Interviewer: What surface does this nanobody cover on its target, phosphoribosylglycinamide formyltransferase?

Designer: A patch of loops and helices, with small polar residues, exposed hydrophobic side chains and several charges. Structures and outcomes here are computed, with each effect coming from a model's assessment of the interface rather than a measurement.

Interviewer: The target sequence is: MERQVIGVLVSGSGSNLQALLDAGLPVSAVAANLEGVPALERAARAGVAHAAFPLDAHVDRAARDLAMADWLVAQGVTLVVCAGYMHLLTPAFLDRFPGRVVNVHPALLPSFPGAHAVADALAAGVAQTGATVHLVDAGVDTGPVIRQEPVPVLPGDTPETLHARIRAVEQRLLPQVVKELVGA

The starting binder is: QVQLQESGGGLVQAGGSLRLSCAASGRTFSLFLMGWYRQAPGKERELVATISDEGDAVYADSVRGRFTIARDNAKNTVYLQMNSLNPEDTAVYYCNARNMYWDDPENDYYWGQGTQVTVSS

Co-folded model of the target and the binder:
Amino acid sequence: MERQVIGVLVSGSGSNLQALLDAGLPVSAVAANLEGVPALERAARAGVAHAAFPLDAHVDRAARDLAMADWLVAQGVTLVVCAGYMHLLTPAFLDRFPGRVVNVHPALLPSFPGAHAVADALAAGVAQTGATVHLVDAGVDTGPVIRQEPVPVLPGDTPETLHARIRAVEQRLLPQVVKELVGA
Amino acid sequence: QVQLQESGGGLVQAGGSLRLSCAASGRTFSLFLMGWYRQAPGKERELVATISDEGDAVYADSVRGRFTIARDNAKNTVYLQMNSLNPEDTAVYYCNARNMYWDDPENDYYWGQGTQVTVSS
């Protein structure tokens, strides 16, 4: 197996990025869809190349995705990990990394796909939800599942408390799966 | 109708403190990146501070250690505590909410109208 170099996509706090860094994984690049997100500061503190690709700096989403993918290729990235990156990736991005894009999602897929997974699980009154690590294809959270772990929904949960419990599982599960994918 | 309303600006002497508030309405902003920007006359608008949905903050170097951003999701409100103010902090301060998680490019950003902060020497 060829040695892998990891690029991470982020949108916000970067807690899953931090978990990857703390696990000693070979993260060489971090890309965000927004400037001024804490995840980019985490990359900076770790000495990792980082950049923002805000949609309003590009003619459309495909152009933004292509610029982001080209930048990641220039950084030597061979495996892309979406870590709190909640936006759909276009073919402009996916075609640069065929079969090499992984996402973590805060539900037990195929249940509760999409951007509102935590709130939807809570509203549905389920006794458990989870975290899913999966390959990314052109659909919304439809790629093959690599690993899942259930997370209980407790009486009195809010979206915030449930999401925090799911994040704790994601922070353990995602580095485990990525280590296996990169042969570490 | 989504709306951001700033308050708490005013005139203060150097070394003083102010607390800015930004009340958001029209939906919850618990999953947004909330922030404060400022613009002095003749200058470009610049980032002052942001705070993520998880409570992690980013600060401009010029305000680090003096300003604190906080959010109260139950009140749909973000705050900026400004201590040790100096005349270079004089600007219009704008509240900002940025879409981290919604796939809706037409509603990527929300801006308040701004509140004036003036620091006299």

Numbering is sequential along each chain, with no antibody scheme. What touches what?

Designer: The binder's CDR2 lies against target S13, G36, P38, E41 and R167, while its CDR3 reaches target L34, L55, R61, M86 and H87. Each design is compared with the parent sequence, meaning the best so far.

Interviewer: If L33A/Y101D were the only difference from the parent sequence, would binding remain the same?

Designer: No, it is predicted to fall sharply. In CDR1, L33 grazes the target's L34 to V37, and alanine has no lasting contact. In CDR3, Y101 rests on target M86, whereas aspartate meets G12 and hydrogen-bonds to S13, with the binder positioned differently. Losing hydrophobic bulk may be the cost.

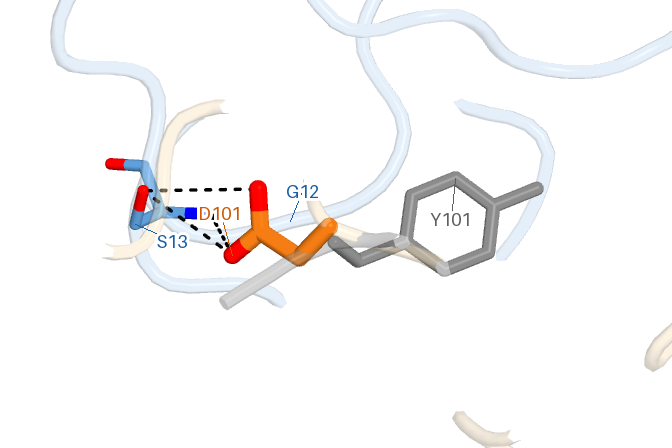
Y101D near target G12 and S13, with the old binder laid onto the new pose; close-ups show old side chains gray, new ones orange and target residues blue. Here and below, any dashes link polar atoms that lie close in one sampled model; a bond that most other predictions lack is treated as absent in the text.

Interviewer: Following E54N/N99M, how does the binder compare?

Designer: It binds far worse in the prediction, with no reliable placement. Binder E54 lies against target S13 and forms a salt bridge with R167, which neutral asparagine cannot do. That seems the likelier loss, since binder N99 only brushes target N33 and L34.

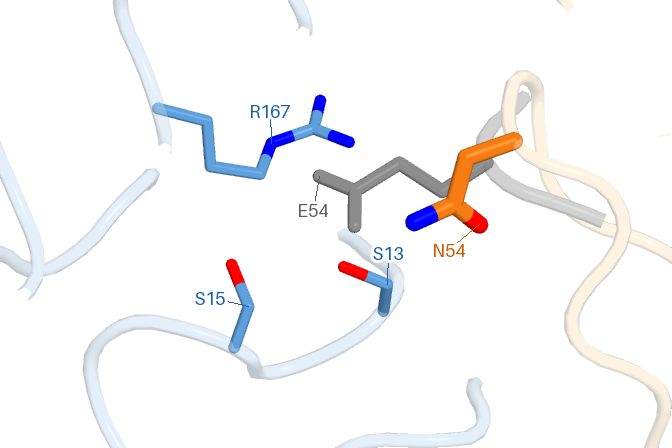
E54N with target S13, S15 and R167.

Interviewer: I'm worried L33Y/V58T might wreck binding. Should I be?

Designer: Yes, it is predicted to worsen greatly, and the model cannot settle on an arrangement. Tyrosine may crowd the lightly touching position 33, while threonine adds polarity where V58 sits on target P38 and E41. Their effects can't be separated.

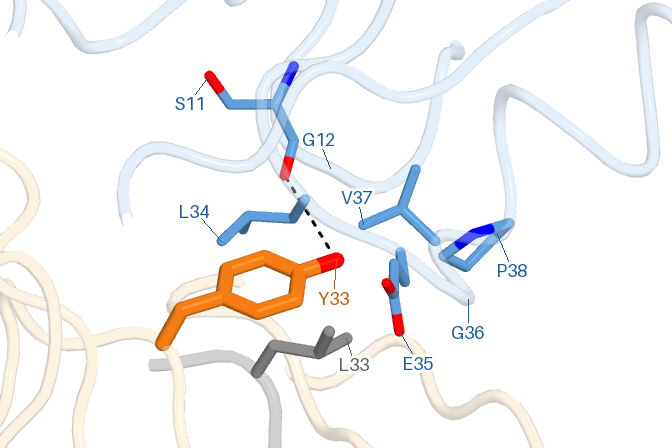
L33Y with target S11, G12 and L34 through P38.

Interviewer: Is S52R/D56G/Y101P/P105R a stronger or weaker binder?

Designer: Much weaker, as modelled, without a dependable complex. In the parent sequence, S52 and D56 hydrogen-bond to target S13 and touch P38, Y101 covers target M86, and P105 meets target L55. The swaps disturb all of these, and changing glycine and proline content could reshape both loops.

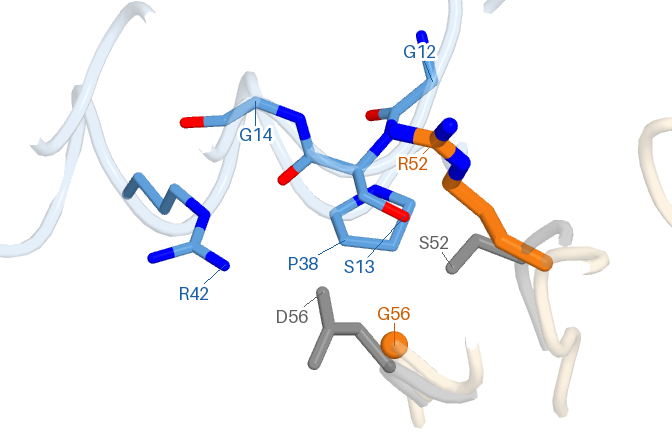
S52R/D56G laid onto the earlier pose, near target S13, P38 and R42.

Interviewer: Suppose V58N/W102Y were present. Would this become a poorer binder?

Designer: Yes, a poorer one by prediction. Asparagine at 58 keeps target P38 and hydrogen-bonds to the G36 backbone, but gives up valine's contact with E41. At 102, either ring only skims the target around H87. A new hydrogen bond does not guarantee a gain.

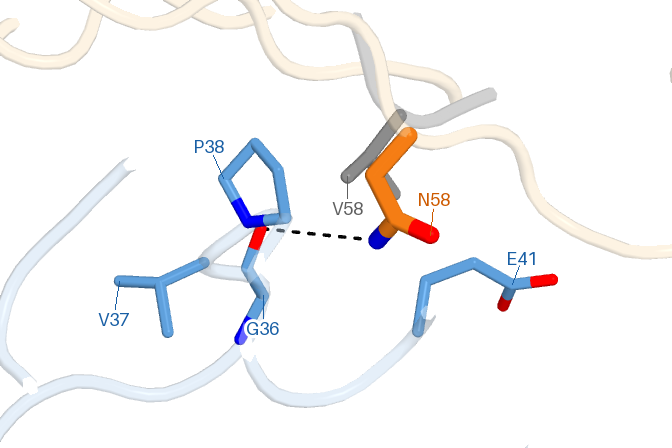
V58N with target G36, V37, P38 and E41.

Interviewer: Does S30R/E54Y give better affinity?

Designer: No, the predicted affinity is far poorer, and the binder's placement is uncertain. Binder S30 has no stable contact to lose, but tyrosine at 54 removes the charge that pairs with target R167, which may matter more.

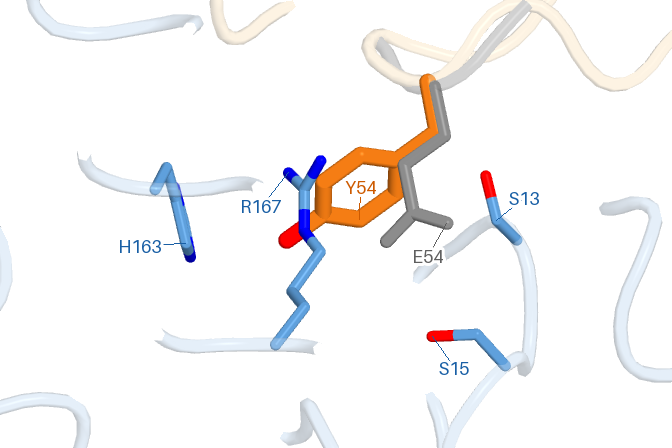
E54Y laid onto the earlier pose, near target S13, S15, H163 and R167.

Interviewer: With T50S/V58S as the only difference, would binding stay the same?

Designer: No, it is predicted to increase, and this becomes the parent sequence. Serine at 50 keeps threonine's hydrogen bond to the target G36 backbone. Serine at 58 still touches P38 and E41 and adds a hydrogen bond to E41. Binder Y59 now bonds to E41 through its backbone and framework L47 reaches G36, though S52 leaves P38. Smaller side chains may let this face sit closer.

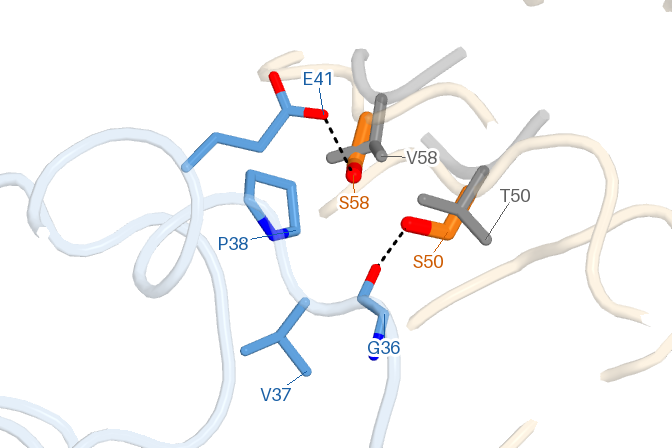
T50S/V58S with target G36, V37, P38 and E41.

Interviewer: How does the binder compare after L33N/S52N/D56E/Y109D?

Designer: Far worse in the model, which finds no convincing fit. Binder S52 and D56 hydrogen-bond to target S13, and D56 here also pairs with R42. Glutamate keeps the charge, but longer side chains may not fit. L33 and Y109, both just touching target L34, also lose their hydrophobic character.

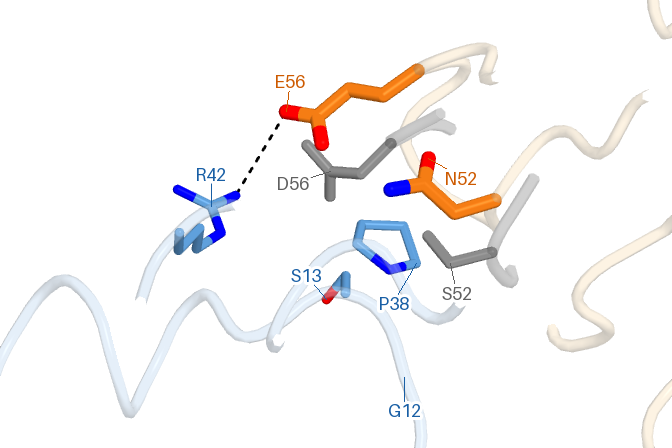
D56E/S52N with target G12, S13, P38 and R42.

Interviewer: Should I worry about A57T/D104E?

Designer: No, predicted binding is about unchanged, and the parent sequence stays. Position 57 grazes target P38 and E41 either way, and the longer acid at 104 just reaches L55 and R61, where aspartate has no regular partner. Binder S58's packing and Y59's backbone bond with E41 drop away at little apparent cost.

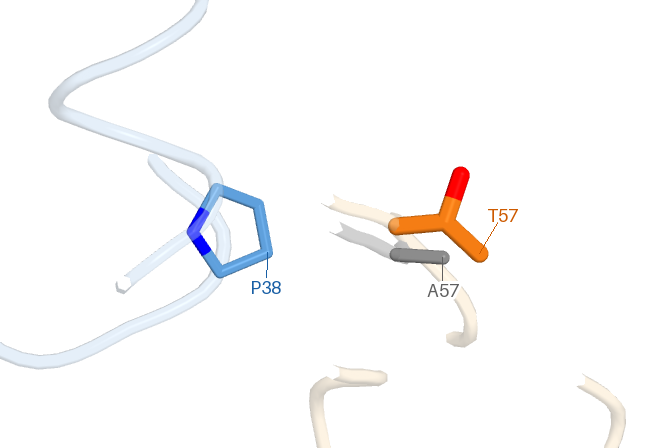
A57T with target P38.

Interviewer: Is S58N/Y101H stronger or weaker?

Designer: Weaker, the model says. Asparagine again trades target E41 for a bond to the G36 backbone. Histidine keeps M86 but lacks tyrosine's contact with A115. Binder D53 also loses the salt bridge it has with R167 in the parent sequence, E54 shifts a hydrogen bond from S15 to S13, and Y59 releases E41. Asparagine at 58 is a recurring suspect, though never alone.

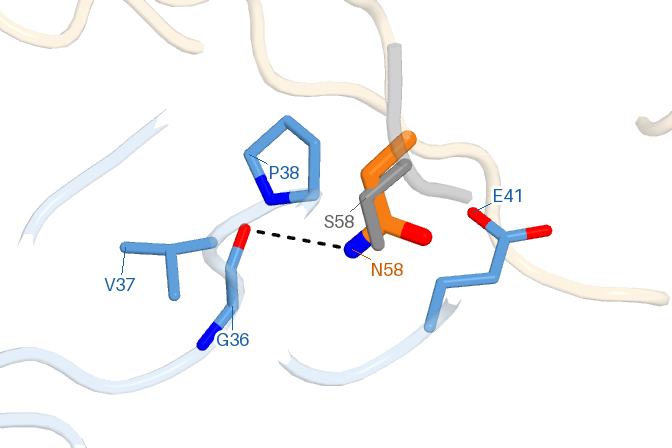
S58N with target G36, V37, P38 and E41.

Interviewer: Suppose we have S50T/D53N/S58K/Y101F. Is that a poorer binder?

Designer: Yes, a far poorer one as computed, with no trustworthy docking. Asparagine at 53 cannot form the salt bridge to target R167, and lysine may be too long for serine's place beside P38. Threonine restores the starting residue, and phenylalanine keeps the ring that faces target M86 and A115. No single swap can be blamed.

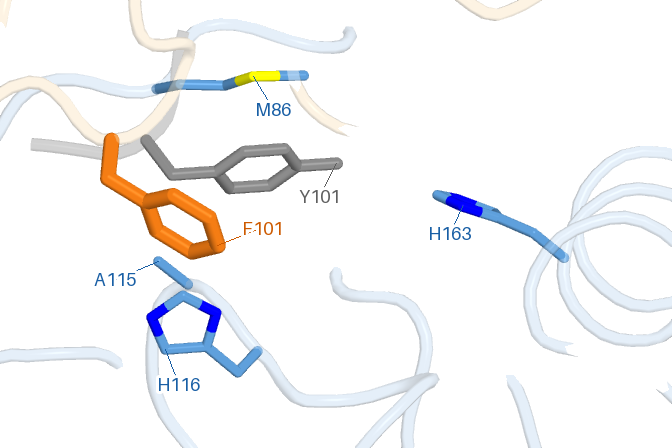
Y101F laid onto the earlier pose, near target M86, A115, H116 and H163.

Interviewer: Does D53Q/S58N improve affinity?

Designer: No, it is expected to be far poorer, and the complex is left undefined. Glutamine removes an acid facing target R167, while asparagine replaces the serine bonded to E41. Weakening both sides of CDR2 together may be too much.

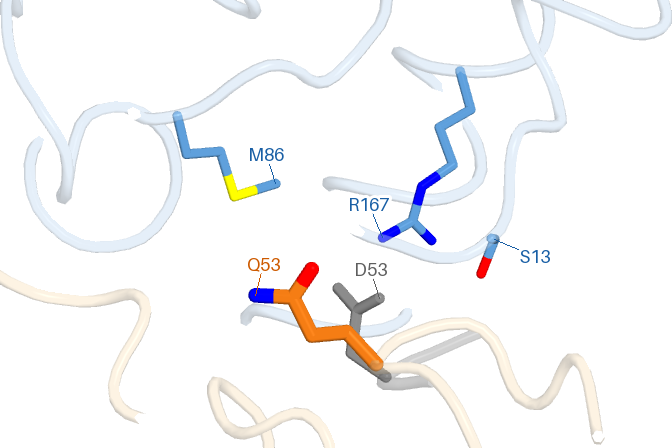
D53Q laid onto the earlier pose, near target S13, M86 and R167.

Interviewer: Would binding remain the same with S50I/A57T/Y101F/D104E?

Designer: No, the prediction is an increase, so all these swaps enter the parent sequence. Isoleucine rests against target G36 instead of hydrogen-bonding to it, and binder S58 takes up that bond, releasing its bond to E41. Phenylalanine shifts from M86 and A115 to A115 and H116, while binder W102 settles against M86 with a backbone hydrogen bond. D53 loses its bridge to R167. T57 and E104 remain peripheral and were neutral together earlier, so I suspect the more hydrophobic 50, 101 or both.

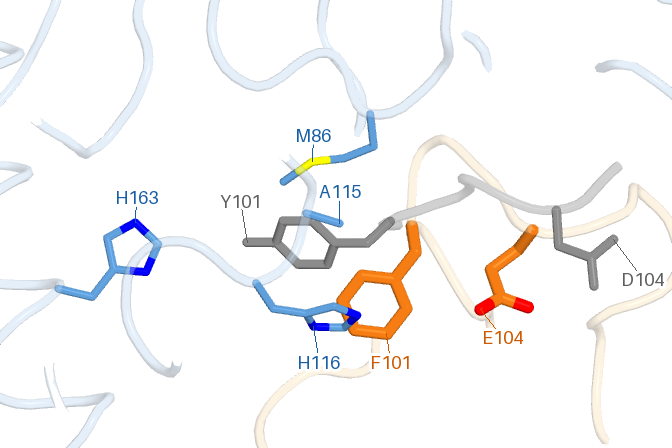
Y101F/D104E with target M86, A115, H116 and H163.

Interviewer: Following D56K/Y109E, how does it compare?

Designer: Predicted binding is far worse, with no credible binding mode. Binder D56 hydrogen-bonds to target S13 and pairs with R42, so lysine would put like charges together. Glutamate at 109 also replaces a ring lying on target L34 with a charge poorly suited to leucine.

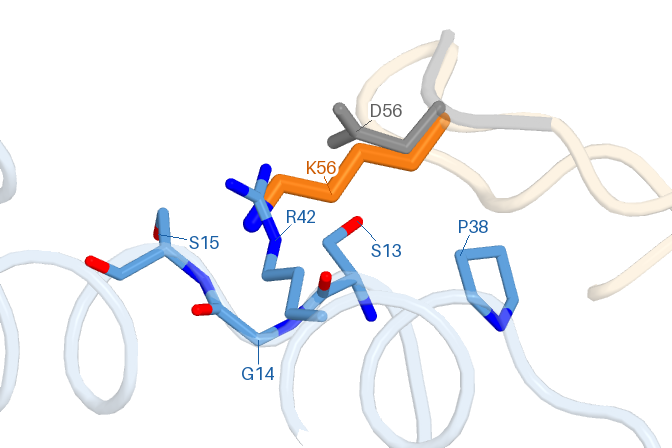
D56K laid onto the earlier pose, near target S13, P38 and R42.

Interviewer: Might E54Y/T57D wreck binding?

Designer: Yes, it is predicted to worsen greatly. Tyrosine lies against target H163 and R167 and hydrogen-bonds to H163, but glutamate's salt bridge and S15 hydrogen bond are gone. Aspartate at 57 hardly engages, though it brings negative charge near target E41. Binder F101 moves from H116 to M86, and Y109 leaves L34. The ring seems a poor substitute for the acid.

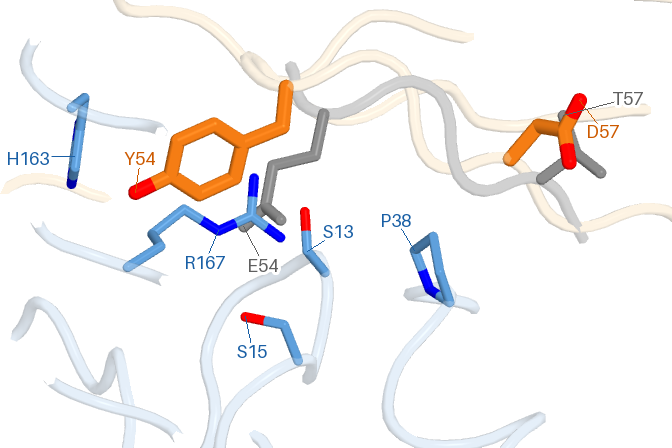
E54Y/T57D with target S13, S15, P38, H163 and R167.

Interviewer: Is F29I/M100W stronger or weaker?

Designer: Stronger by prediction, and it becomes the parent sequence. Methionine at 100 rests on target M86, whereas the broad tryptophan ring spans M86, A115 and H163. Binder S30 reaches E160, D53 regains R167, and I50 moves from G36 to P38, although the S52 hydrogen bond to S13 and W102's backbone bond to M86 disappear. Position 29 makes no lasting contact either way, so tryptophan is the likelier cause, though an indirect CDR1 effect is possible.

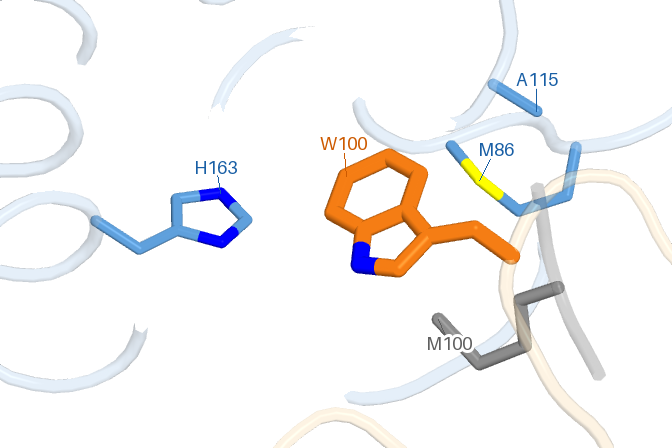
M100W with target M86, A115 and H163, with the old binder laid onto the new pose.

Interviewer: Does E54W/R98M give better affinity?

Designer: No, far poorer modelled affinity, and no reliable structure. Binder E54 hydrogen-bonds to target S13 and S15 and pairs with R167, an arrangement tryptophan is unlikely to reproduce. Methionine might mimic R98's contact with target L34, but removes its charge.

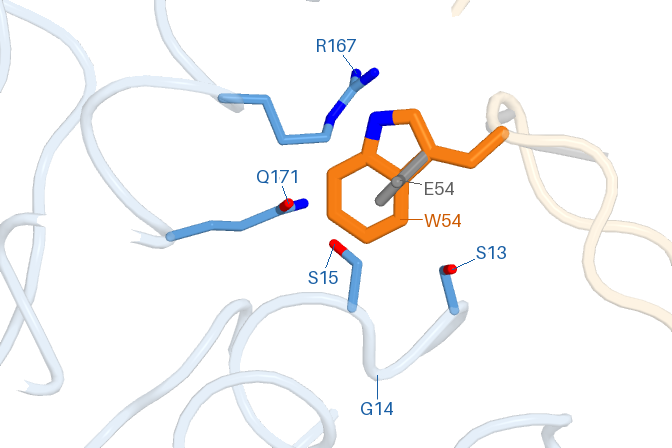
E54W laid onto the earlier pose, near target S13, S15, R167 and Q171.

Interviewer: Which design is best overall?

Designer: The one carrying F29I/T50I/A57T/V58S/M100W/Y101F/D104E relative to the start. It is predicted to bind far better, with a confidently modelled interface.

Its sequence is: QVQLQESGGGLVQAGGSLRLSCAASGRTISLFLMGWYRQAPGKERELVAIISDEGDTSYADSVRGRFTIARDNAKNTVYLQMNSLNPEDTAVYYCNARNWFWDEPENDYYWGQGTQVTVSS

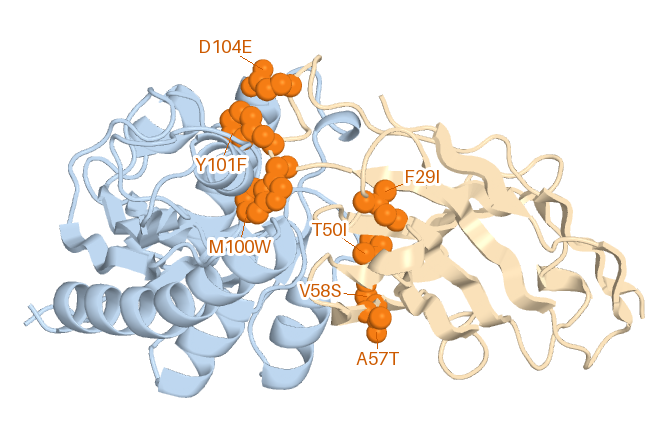
The final complex, with the target pale blue, the binder pale orange and side chains that differ from the start as orange spheres.

Interviewer: So what does this target want from a binder?

Designer: The predictions favor an acidic CDR2, with D53 and E54 facing target R167, D56 facing R42, and E54 and D56 hydrogen-bonding around S13. Beside the target's G36 to E41 stretch, they favor isoleucine at 50 and a small serine at 58, with framework R64 pairing with E41. In CDR3, they favor aromatic rings: W100 across target M86, A115 and H163, F101 on A115, and W102 against N33, L34 and H87, with D103 bridging to R61. Binder S30 and L31 extend the interface to target P159, E160 and H163.

They disfavor replacing the CDR2 acids, enlarging S52, putting asparagine or lysine at 58, giving up the aromatic ring at 101, and changing L33 or Y109. Every design combines swaps, so these preferences are inferences from the overall pattern.